A binder for this site has to cover exposed leucine and aromatic side chains while satisfying the glutamates, arginine and open backbone groups that lie among them. Burying the greasy parts is favorable, but any polar group that loses its water needs a new partner. The target is an HTH merR-type domain-containing protein from Actinomycetota, and the binder is a 118-residue nanobody (VHH).

Target sequence: MNPIDVPTEWNDSALLTFEEFCALIHIPQRTVRDWRRRGVGPRFWRFNGTGRLYTTVAEVRRFTNPVNASR

Starting nanobody: EVQLVESGGGLVQPGGSLRLSCAASGYTVFSLANGWYRQAPGKGREFVAAIFMLGGTDYADSVKGRFTISRDNSKNTVYLQMNSLRAEDTAVYYCAAFYSPGDRGSYWGQGTQVTVSS

This is the structural model for those sequences.
């Protein structure tokens, strides 16, 4: 089962906002915020002092690895 | 080699508009986050705007509603549309590209001067 389609040609260093991540994996933002509150799910960082949350394509690939998936 | 070249700066009256361009080479603007920073005389470099991989954007509070960051992947170029310019927008504007989390920016252009004065 492969519930998330991250194109192989995407650069691992590319940056996605929190909102873009949620849309990519088809999971509601409120659910992903709950993951963060519980200390699970992919890592997010704050962009350059603005408070905007983002993650990387590499982190999304790590999170979607079957060993690391919550299912 | 990664290079970023800004253009479009100049002298403009208050209330006017300018469009800055940042021509990138050595990488695809789609594949990194890109942004604009500015530095006024005697001040530190401050964040202005960023555009993320899938088109999400972020802006400093001082420019929200007046400035718009965009990109054209076919021209490998990032833009900053600046409307309703004010004297406090006077600064050297720098284009940046960010390729790893936690960095303040991996690549920087040489800057383009924007002066807002009557």
């Amino acid at each position: 089962m492969n519930p998330i389609d991250v194109p192989t040609e995407w650069n691992d260093s590319a940056l996605l906002t929190f909102e873009e991540f949620c849309a990519l994996i088809h999971i509601p933002q409120r659910t992903v915020r709950d993951w963060r509150r519980r200390g699970v799910g992919p890592r997010f960082w704050r962009f350059n002092g603005t408070g905007r949350l983002y993650t990387t394509v590499a982190e999304v690939r790590r999170f979607t690895n079957p060993v690391n998936a919550s299912r | 080699e990664v290079q970023l070249v800004e253009s479009g700066g100049g002298l403009v009256q208050p209330g006017g508009s300018l469009r800055l361009s940042c021509a990138a080479s050595g990488y695809t603007v789609f594949s990194l986050a890109n942004g604009w920073y500015r530095q006024a005389p005697g001040k530190g470099r401050e964040f202005v705007a960023a555009i993320f991989m899938l088109g999400g954007t972020d802006y400093a509070d001082s420019v929200k509603g007046r400035f718009t960051i965009s990109r054209d992947n076919s021209k490998n170029t990032v833009y900053l549309q600046m409307n309703s310019l004010r004297a406090e927008d006077t600064a050297v504007y720098y284009c940046a590209a960010f390729y790893s989390p936690g960095d303040r920016g991996s690549y920087w252009g040489q800057g383009t001067q924007v002066t807002v004065s009557s």

All structures and binding changes here are computed predictions, not laboratory measurements. Numbering is sequential along each chain and follows no antibody scheme. Each mutant is made from, and compared with, the best design so far, called the working design. At first this is the starting nanobody, which the model cannot place on the target with confidence.

## Mutant 1: P101I

Following P101I, the complex with the target is predicted to be less stable. The edit replaces a rigid proline in CDR3 with a branched hydrophobic residue. Neither version has a reliable pose, so contacts cannot explain the difference. Pro101 stays.

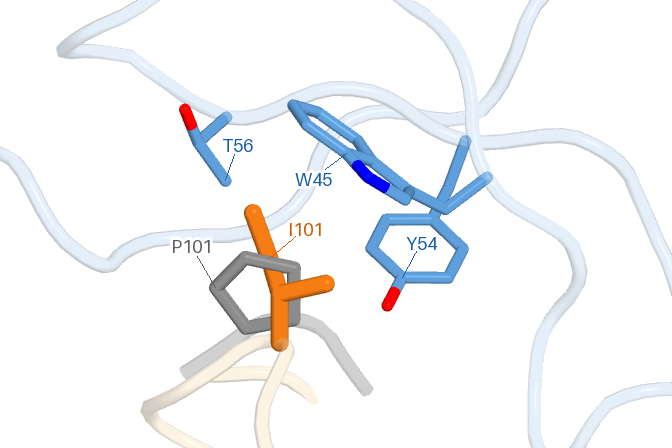
P101I near target Trp45, Tyr54 and Thr56, with the old side chain in gray, the new one in orange and target residues in blue. Only one of the repeated predictions is pictured each time, with dashes for its possible hydrogen bonds; the discussion ignores those that don't recur across predictions.

## Mutant 2: L54S/G56L/P101A

Per the model, L54S/G56L/P101A probably lowers affinity for the target. CDR2 loses a leucine at one position and gains one at another, while CDR3 again loses its proline. Placement remains uncertain, and the three effects cannot be separated. None of the edits is kept.

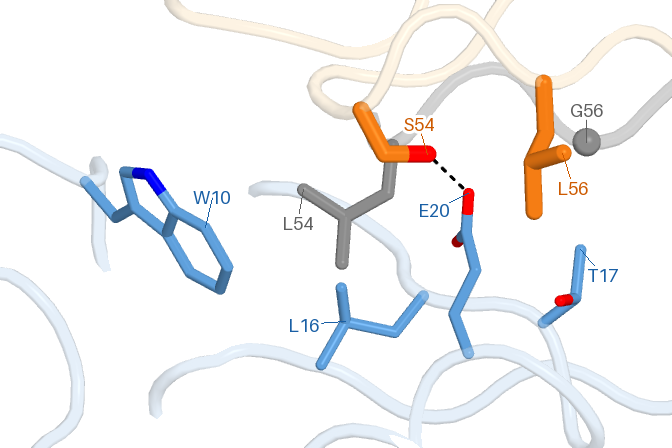
L54S and G56L with target Trp10, Leu16, Thr17 and Glu20.

## Mutant 3: G56I

The prediction for G56I is strongly affinity-enhancing. The nanobody now takes a well-defined pose, in which Ile56 of CDR2 lies against target Thr17 and Glu20 and its backbone hydrogen-bonds to that glutamate. Glycine has no side chain to offer and leaves a loop very flexible, so a medium-sized residue plausibly both fills space and steadies CDR2. This mutant becomes the working design.

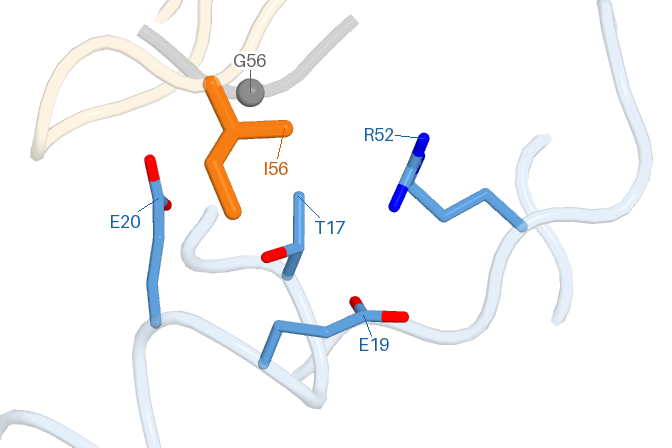
G56I with target Thr17, Glu19, Glu20 and Arg52.

## Mutant 4: L54H/I56S

Versus the working design, the L54H/I56S mutant is predicted to be by far the weaker binder. Before the edits, binder Leu54 rests against target Trp10, Leu16 and Glu20, and binder Ile56 against target Thr17 and Glu20. With a polar ring and a small hydroxyl side chain in their places, the pose becomes uncertain. Either edit could be responsible, and both are dropped.

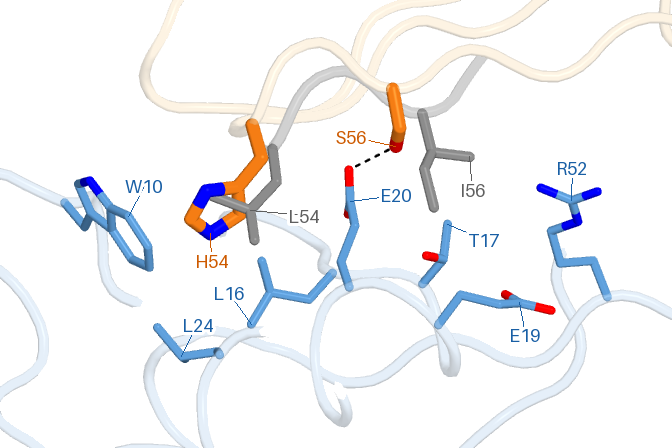
L54H/I56S with target residues including Trp10, Leu16, Thr17 and Glu20.

## Mutant 5: L54S

Within the binder, L54S sharply decreases predicted affinity for the target. This single edit is enough to lose the defined pose. Serine could in principle keep the backbone hydrogen bond to target Glu20, so the likelier cause is the missing leucine side chain, which covers the hydrophobic patch at target Trp10 and Leu16. Leu54 is retained.

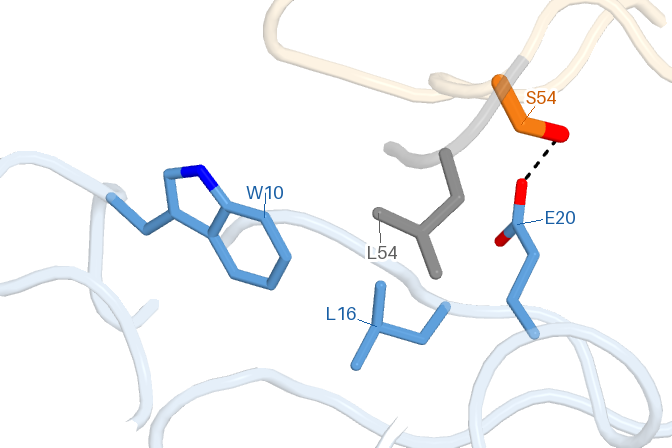
L54S with target Trp10, Leu16 and Glu20.

## Mutant 6: S100G

Following S100G, the modelled complex is more stable. Ser100 in CDR3 leans on target Ser13, and their backbones share a hydrogen bond. Glycine keeps the bond and gives up the packing, so no added contact accounts for the gain. Its wider range of backbone angles may let the loop make that bond with less strain. S100G is carried forward.

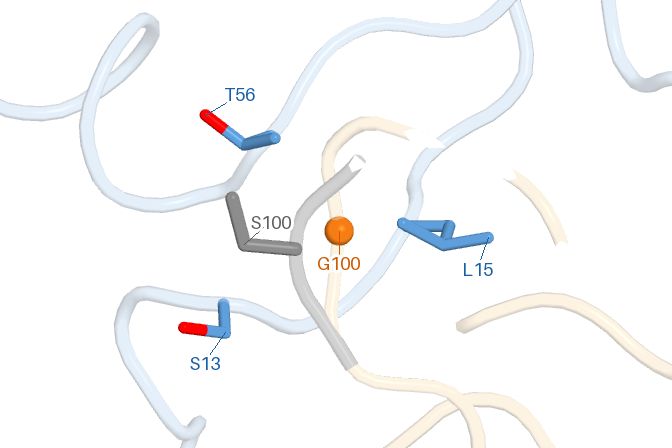
S100G with target Ser13, Leu15 and Thr56.

## Mutant 7: L32Y/A33M/F52L

Per the model, L32Y/A33M/F52L probably lowers affinity a great deal. In the working design's CDR1, Leu32 meets target Asn11 and Ala14, and Ala33 meets target Leu15. Phe52 in CDR2 spans target Leu15, Thr17, Phe47 and Arg52. The mutant has no dependable placement, perhaps through crowding in CDR1, loss of the broad aromatic ring, or both. The working design is unchanged.

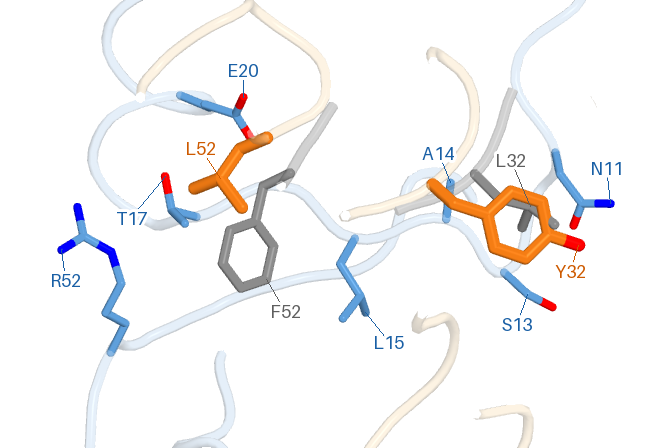
F52L and L32Y with target residues including Asn11, Ala14, Leu15, Thr17 and Arg52.

## Mutant 8: F52P/D58N

The computed effect of F52P/D58N is strongly affinity-reducing. Asp58 in CDR2 ordinarily hydrogen-bonds to target Thr50 and forms a salt bridge with target Arg52, for which asparagine lacks the charge. Proline removes the ring of binder Phe52 and restricts the backbone as well. No trustworthy pose remains to show which loss matters more, and neither edit is kept.

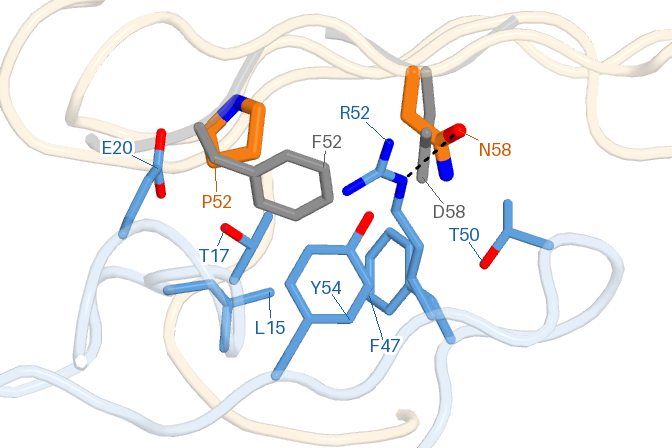
F52P/D58N with target residues including Leu15, Phe47, Thr50 and Arg52.

## Mutant 9: A50D

Versus the working design, A50D is expected to be a much weaker binder. The methyl group of Ala50 in CDR2 sits against target Phe47, and with aspartate there the model no longer settles on a pose. A carboxylate pressed against a nonpolar ring would shed water without gaining a partner, and its extra bulk may also fit poorly. Ala50 stays.

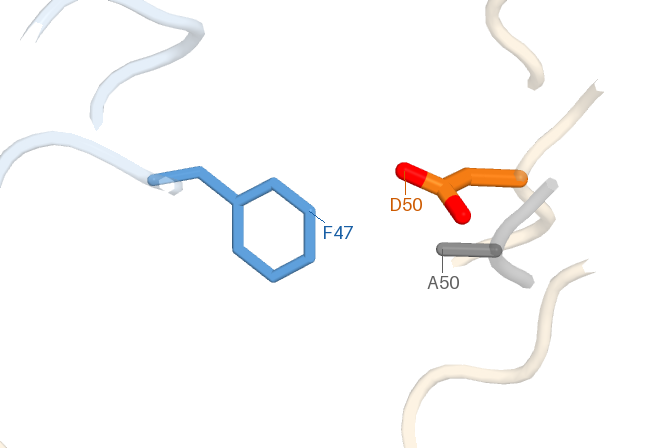
A50D with target Phe47.

## Mutant 10: F98L/G102Y

Within the binder, the F98L/G102Y pair increases predicted affinity. In CDR3, Phe98 reaches target Leu15 and Phe47, whereas Leu98 reaches only the latter. Gly102 has a backbone hydrogen bond to target Tyr54; in the mutant, Tyr102 merely grazes that residue and binder Pro101 supplies the backbone bond. The loop may be seated more comfortably, but the contacts do not clearly explain the gain or assign it to one edit. Both join the working design.

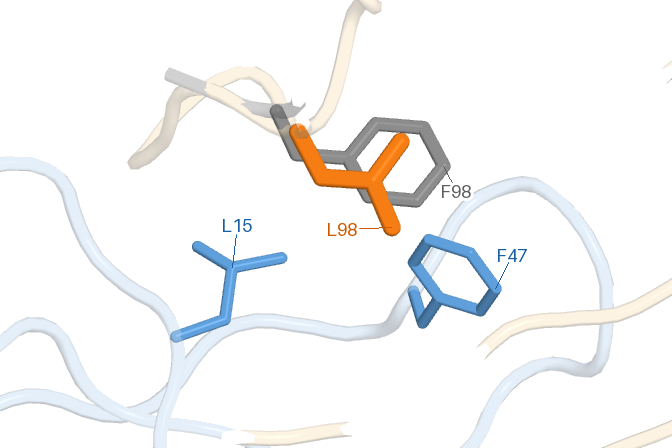
F98L with target Leu15 and Phe47.

## Mutant 11: D58P

Following D58P, the complex is computed to be less stable. Proline still touches target Arg52, but the salt bridge is gone, as are the hydrogen bond and packing with target Thr50. A new contact between binder Phe52 and target Leu16 does not make up the difference. The polar interactions of Asp58 therefore seem useful, although proline's backbone constraint may add to the cost. Asp58 is retained.

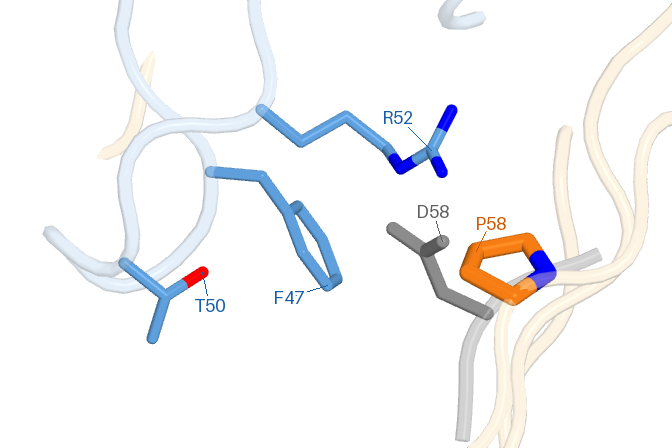
D58P with target Phe47, Thr50 and Arg52.

## Mutant 12: S31T/M53L/Y99R

Per the model, S31T/M53L/Y99R probably boosts affinity. Thr31 in CDR1 keeps serine's backbone hydrogen bond with target Asn11 and, being a methyl group larger, adds contact with target Glu9 and Trp10. Leu53 in CDR2, like methionine, fits against target Trp10, Ala14 and Leu16 and pairs with the backbone of target Leu15. It gives up packing on that leucine and a backbone bond to target Glu20.

In CDR3, Arg99 rests on target Ser13 as tyrosine does, and Pro101 loses its bond to target Tyr54. The added threonine contacts, a less flexible side chain at position 53 and a positive charge facing a rather acidic site could each help, but none is tested alone. All three edits are carried forward.

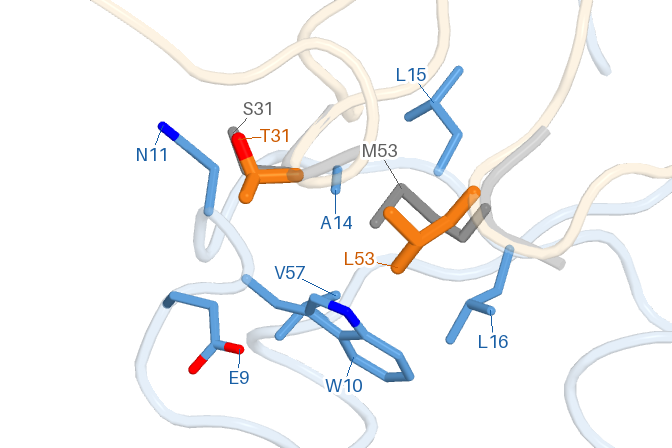
M53L and S31T with target residues including Glu9, Trp10, Asn11, Ala14, Leu15 and Leu16.

## Mutant 13: T31R/G55H

T31R/G55H is predicted to be strongly affinity-reducing. Binder Arg31 keeps the contacts with target Glu9 and Asn11 but loses Trp10. Binder His55 preserves glycine's backbone bond to target Glu20, and neighboring Ile56 gains contact with target Glu19. These shifts look small for so large a drop. The CDR2 turn may need a backbone shape that glycine adopts most easily, though the paired edits leave this open. Both are dropped.

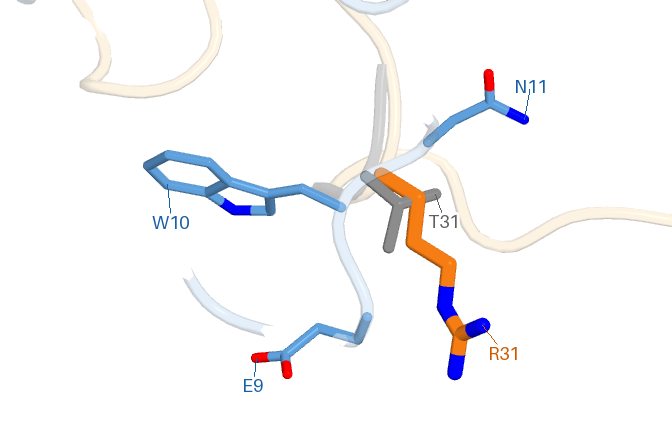
T31R with target Glu9, Trp10 and Asn11.

## Mutant 14: I56F/D58H

Versus the working design, I56F/D58H is modelled as much the weaker binder. Binder Phe56 stays on target Glu20 but trades Thr17 for Glu19. Binder His58 hydrogen-bonds to target Arg52, yet loses the salt bridge and the contacts with target Thr50, and binder Lys64 comes close to the like charge of that arginine.

Nearby packing also opens: binder Phe47 leaves target Gly49, binder Ala50 leaves target Phe47, and binder Phe52 leaves target Arg52. Binder Leu53 gains a backbone bond to target Glu20, but together the larger rings appear to unseat this side of the interface. Neither is kept.

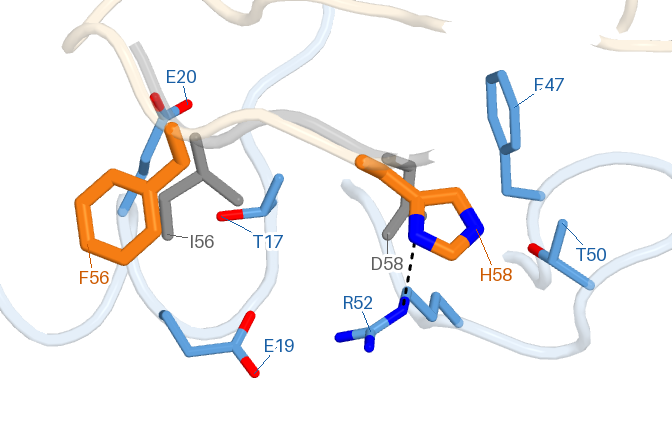
I56F/D58H with target Thr17, Glu19, Glu20, Phe47, Thr50 and Arg52.

## Mutant 15: F52I/L53I

Within the binder, F52I/L53I greatly decreases expected affinity. The original pair covers target residues from Ala14 to Thr17, among others, whereas the mutant cannot be placed reliably. Both new residues are hydrophobic, which suggests a problem of shape. Isoleucine lacks a flat ring, and its branch next to the main chain might disturb the backbone pairing with target Leu15. Phe52 and Leu53 remain in the binder.

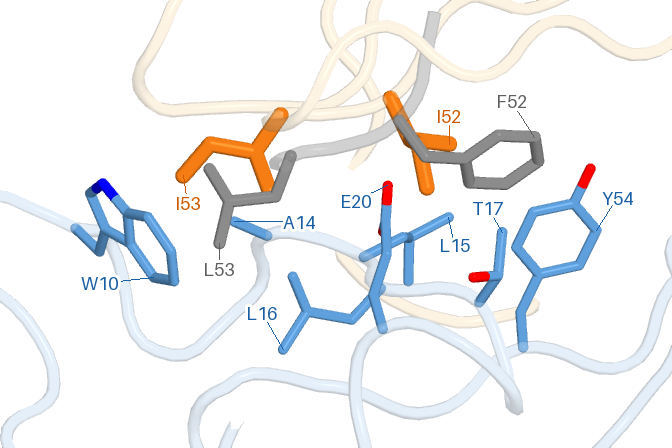
F52I/L53I with target residues including Trp10, Ala14, Leu15, Leu16 and Thr17.

## Mutant 16: F52R/T57W

Following F52R/T57W, the predicted complex is far less stable. Arginine puts a positive charge where binder Phe52 meets target Leu15, Phe47 and Arg52. Tryptophan adds considerable bulk at binder Thr57, which only brushes that target arginine. The resulting pose is too uncertain to distinguish charge repulsion from crowding, and both edits are set aside.

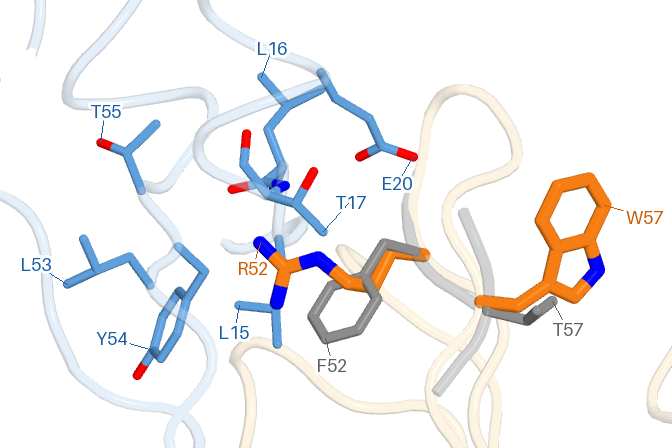
F52R/T57W laid onto the working design's pose, with target residues including Leu15, Leu16, Thr17 and Glu20.

## Mutant 17: F52K

Per the model, F52K probably lowers affinity severely. Here binder position 52 changes alone, and the defined pose is again lost. A flexible, charged lysine is presumably a poor substitute for a ring against target Leu15 and Phe47, especially beside target Arg52. Mutants carrying leucine, proline or isoleucine here also fare badly, albeit with other edits, so shape may matter as well as charge. The phenylalanine stays.

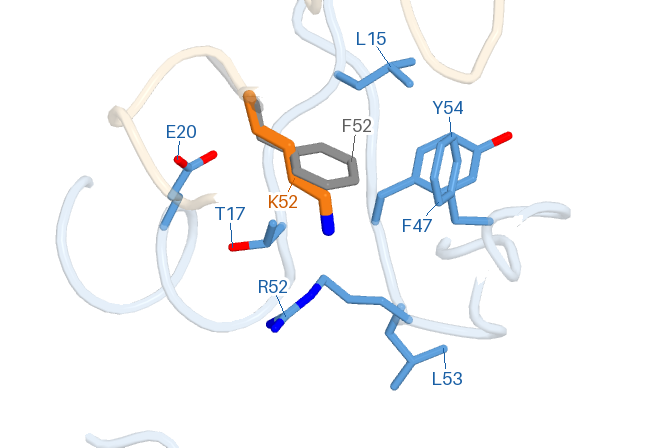
F52K laid onto the working design's pose, with target residues including Leu15, Thr17, Phe47 and Arg52.

## Mutant 18: I56N

The prediction for I56N is roughly affinity-neutral. Binder Asn56 keeps isoleucine's packing on target Thr17 and Glu20 and its backbone bond to the glutamate. It adds a hydrogen bond to target Thr17, and binder Thr57 gains a backbone bond to target Arg52. These bonds may only repay the cost of taking an amide out of water. The position evidently need not be hydrophobic, but with no clear gain, Ile56 stays.

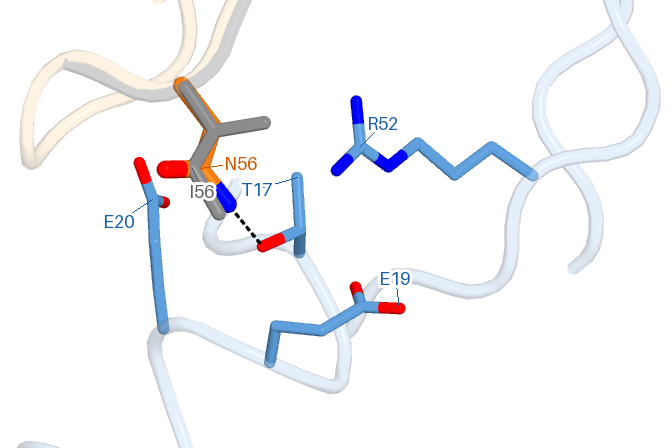
I56N with target Thr17, Glu19, Glu20 and Arg52.

## The resulting design

The best design of the series is mutant 12, which carries S31T/M53L/G56I/F98L/Y99R/S100G/G102Y relative to the start. It is predicted to bind far better than the starting nanobody, and its interface is modelled with confidence.

Final nanobody: EVQLVESGGGLVQPGGSLRLSCAASGYTVFTLANGWYRQAPGKGREFVAAIFLLGITDYADSVKGRFTISRDNSKNTVYLQMNSLRAEDTAVYYCAALRGPYDRGSYWGQGTQVTVSS

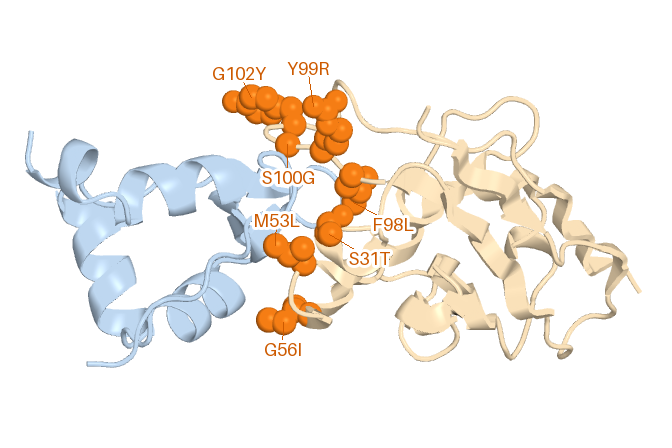
The whole final complex, with the target in pale blue, the binder in pale orange and side chains that differ from the start as orange spheres.

## What this target wants

The predictions favor an interface centered on CDR2. Binder Phe52 lays an aromatic ring across target Leu15, Thr17, Phe47 and Arg52, while binder Leu53 and Leu54 cover target Trp10 and Leu16. Small, nonpolar Ala50 and the nanobody's framework Phe47 both meet the target's own Phe47. Binder position 56 suits a medium-sized side chain, either isoleucine or asparagine, and position 58 suits an aspartate facing target Thr50 and Arg52.

Much of the polar recognition comes from the backbone. Binder residues 54 to 56 hydrogen-bond to target Glu20, and binder Thr31, Leu53 and Gly100 pair with the main chain of target Asn11, Leu15 and Ser13, respectively. In CDR3, glycine is preferred to serine at 100 and proline to isoleucine at 101, with Pro101 and Tyr102 lying against target Trp45 in the final complex. The edits at binder positions 31, 53, 98, 99 and 102 are supported only in their groups.

Single edits argue against aspartate at binder position 50, lysine at 52, serine at 54, glycine at 56 and proline at 58. Combined edits suggest, less firmly, avoiding any loss of the ring at 52 and any large increase in bulk at positions 31 to 33 or 55 to 57.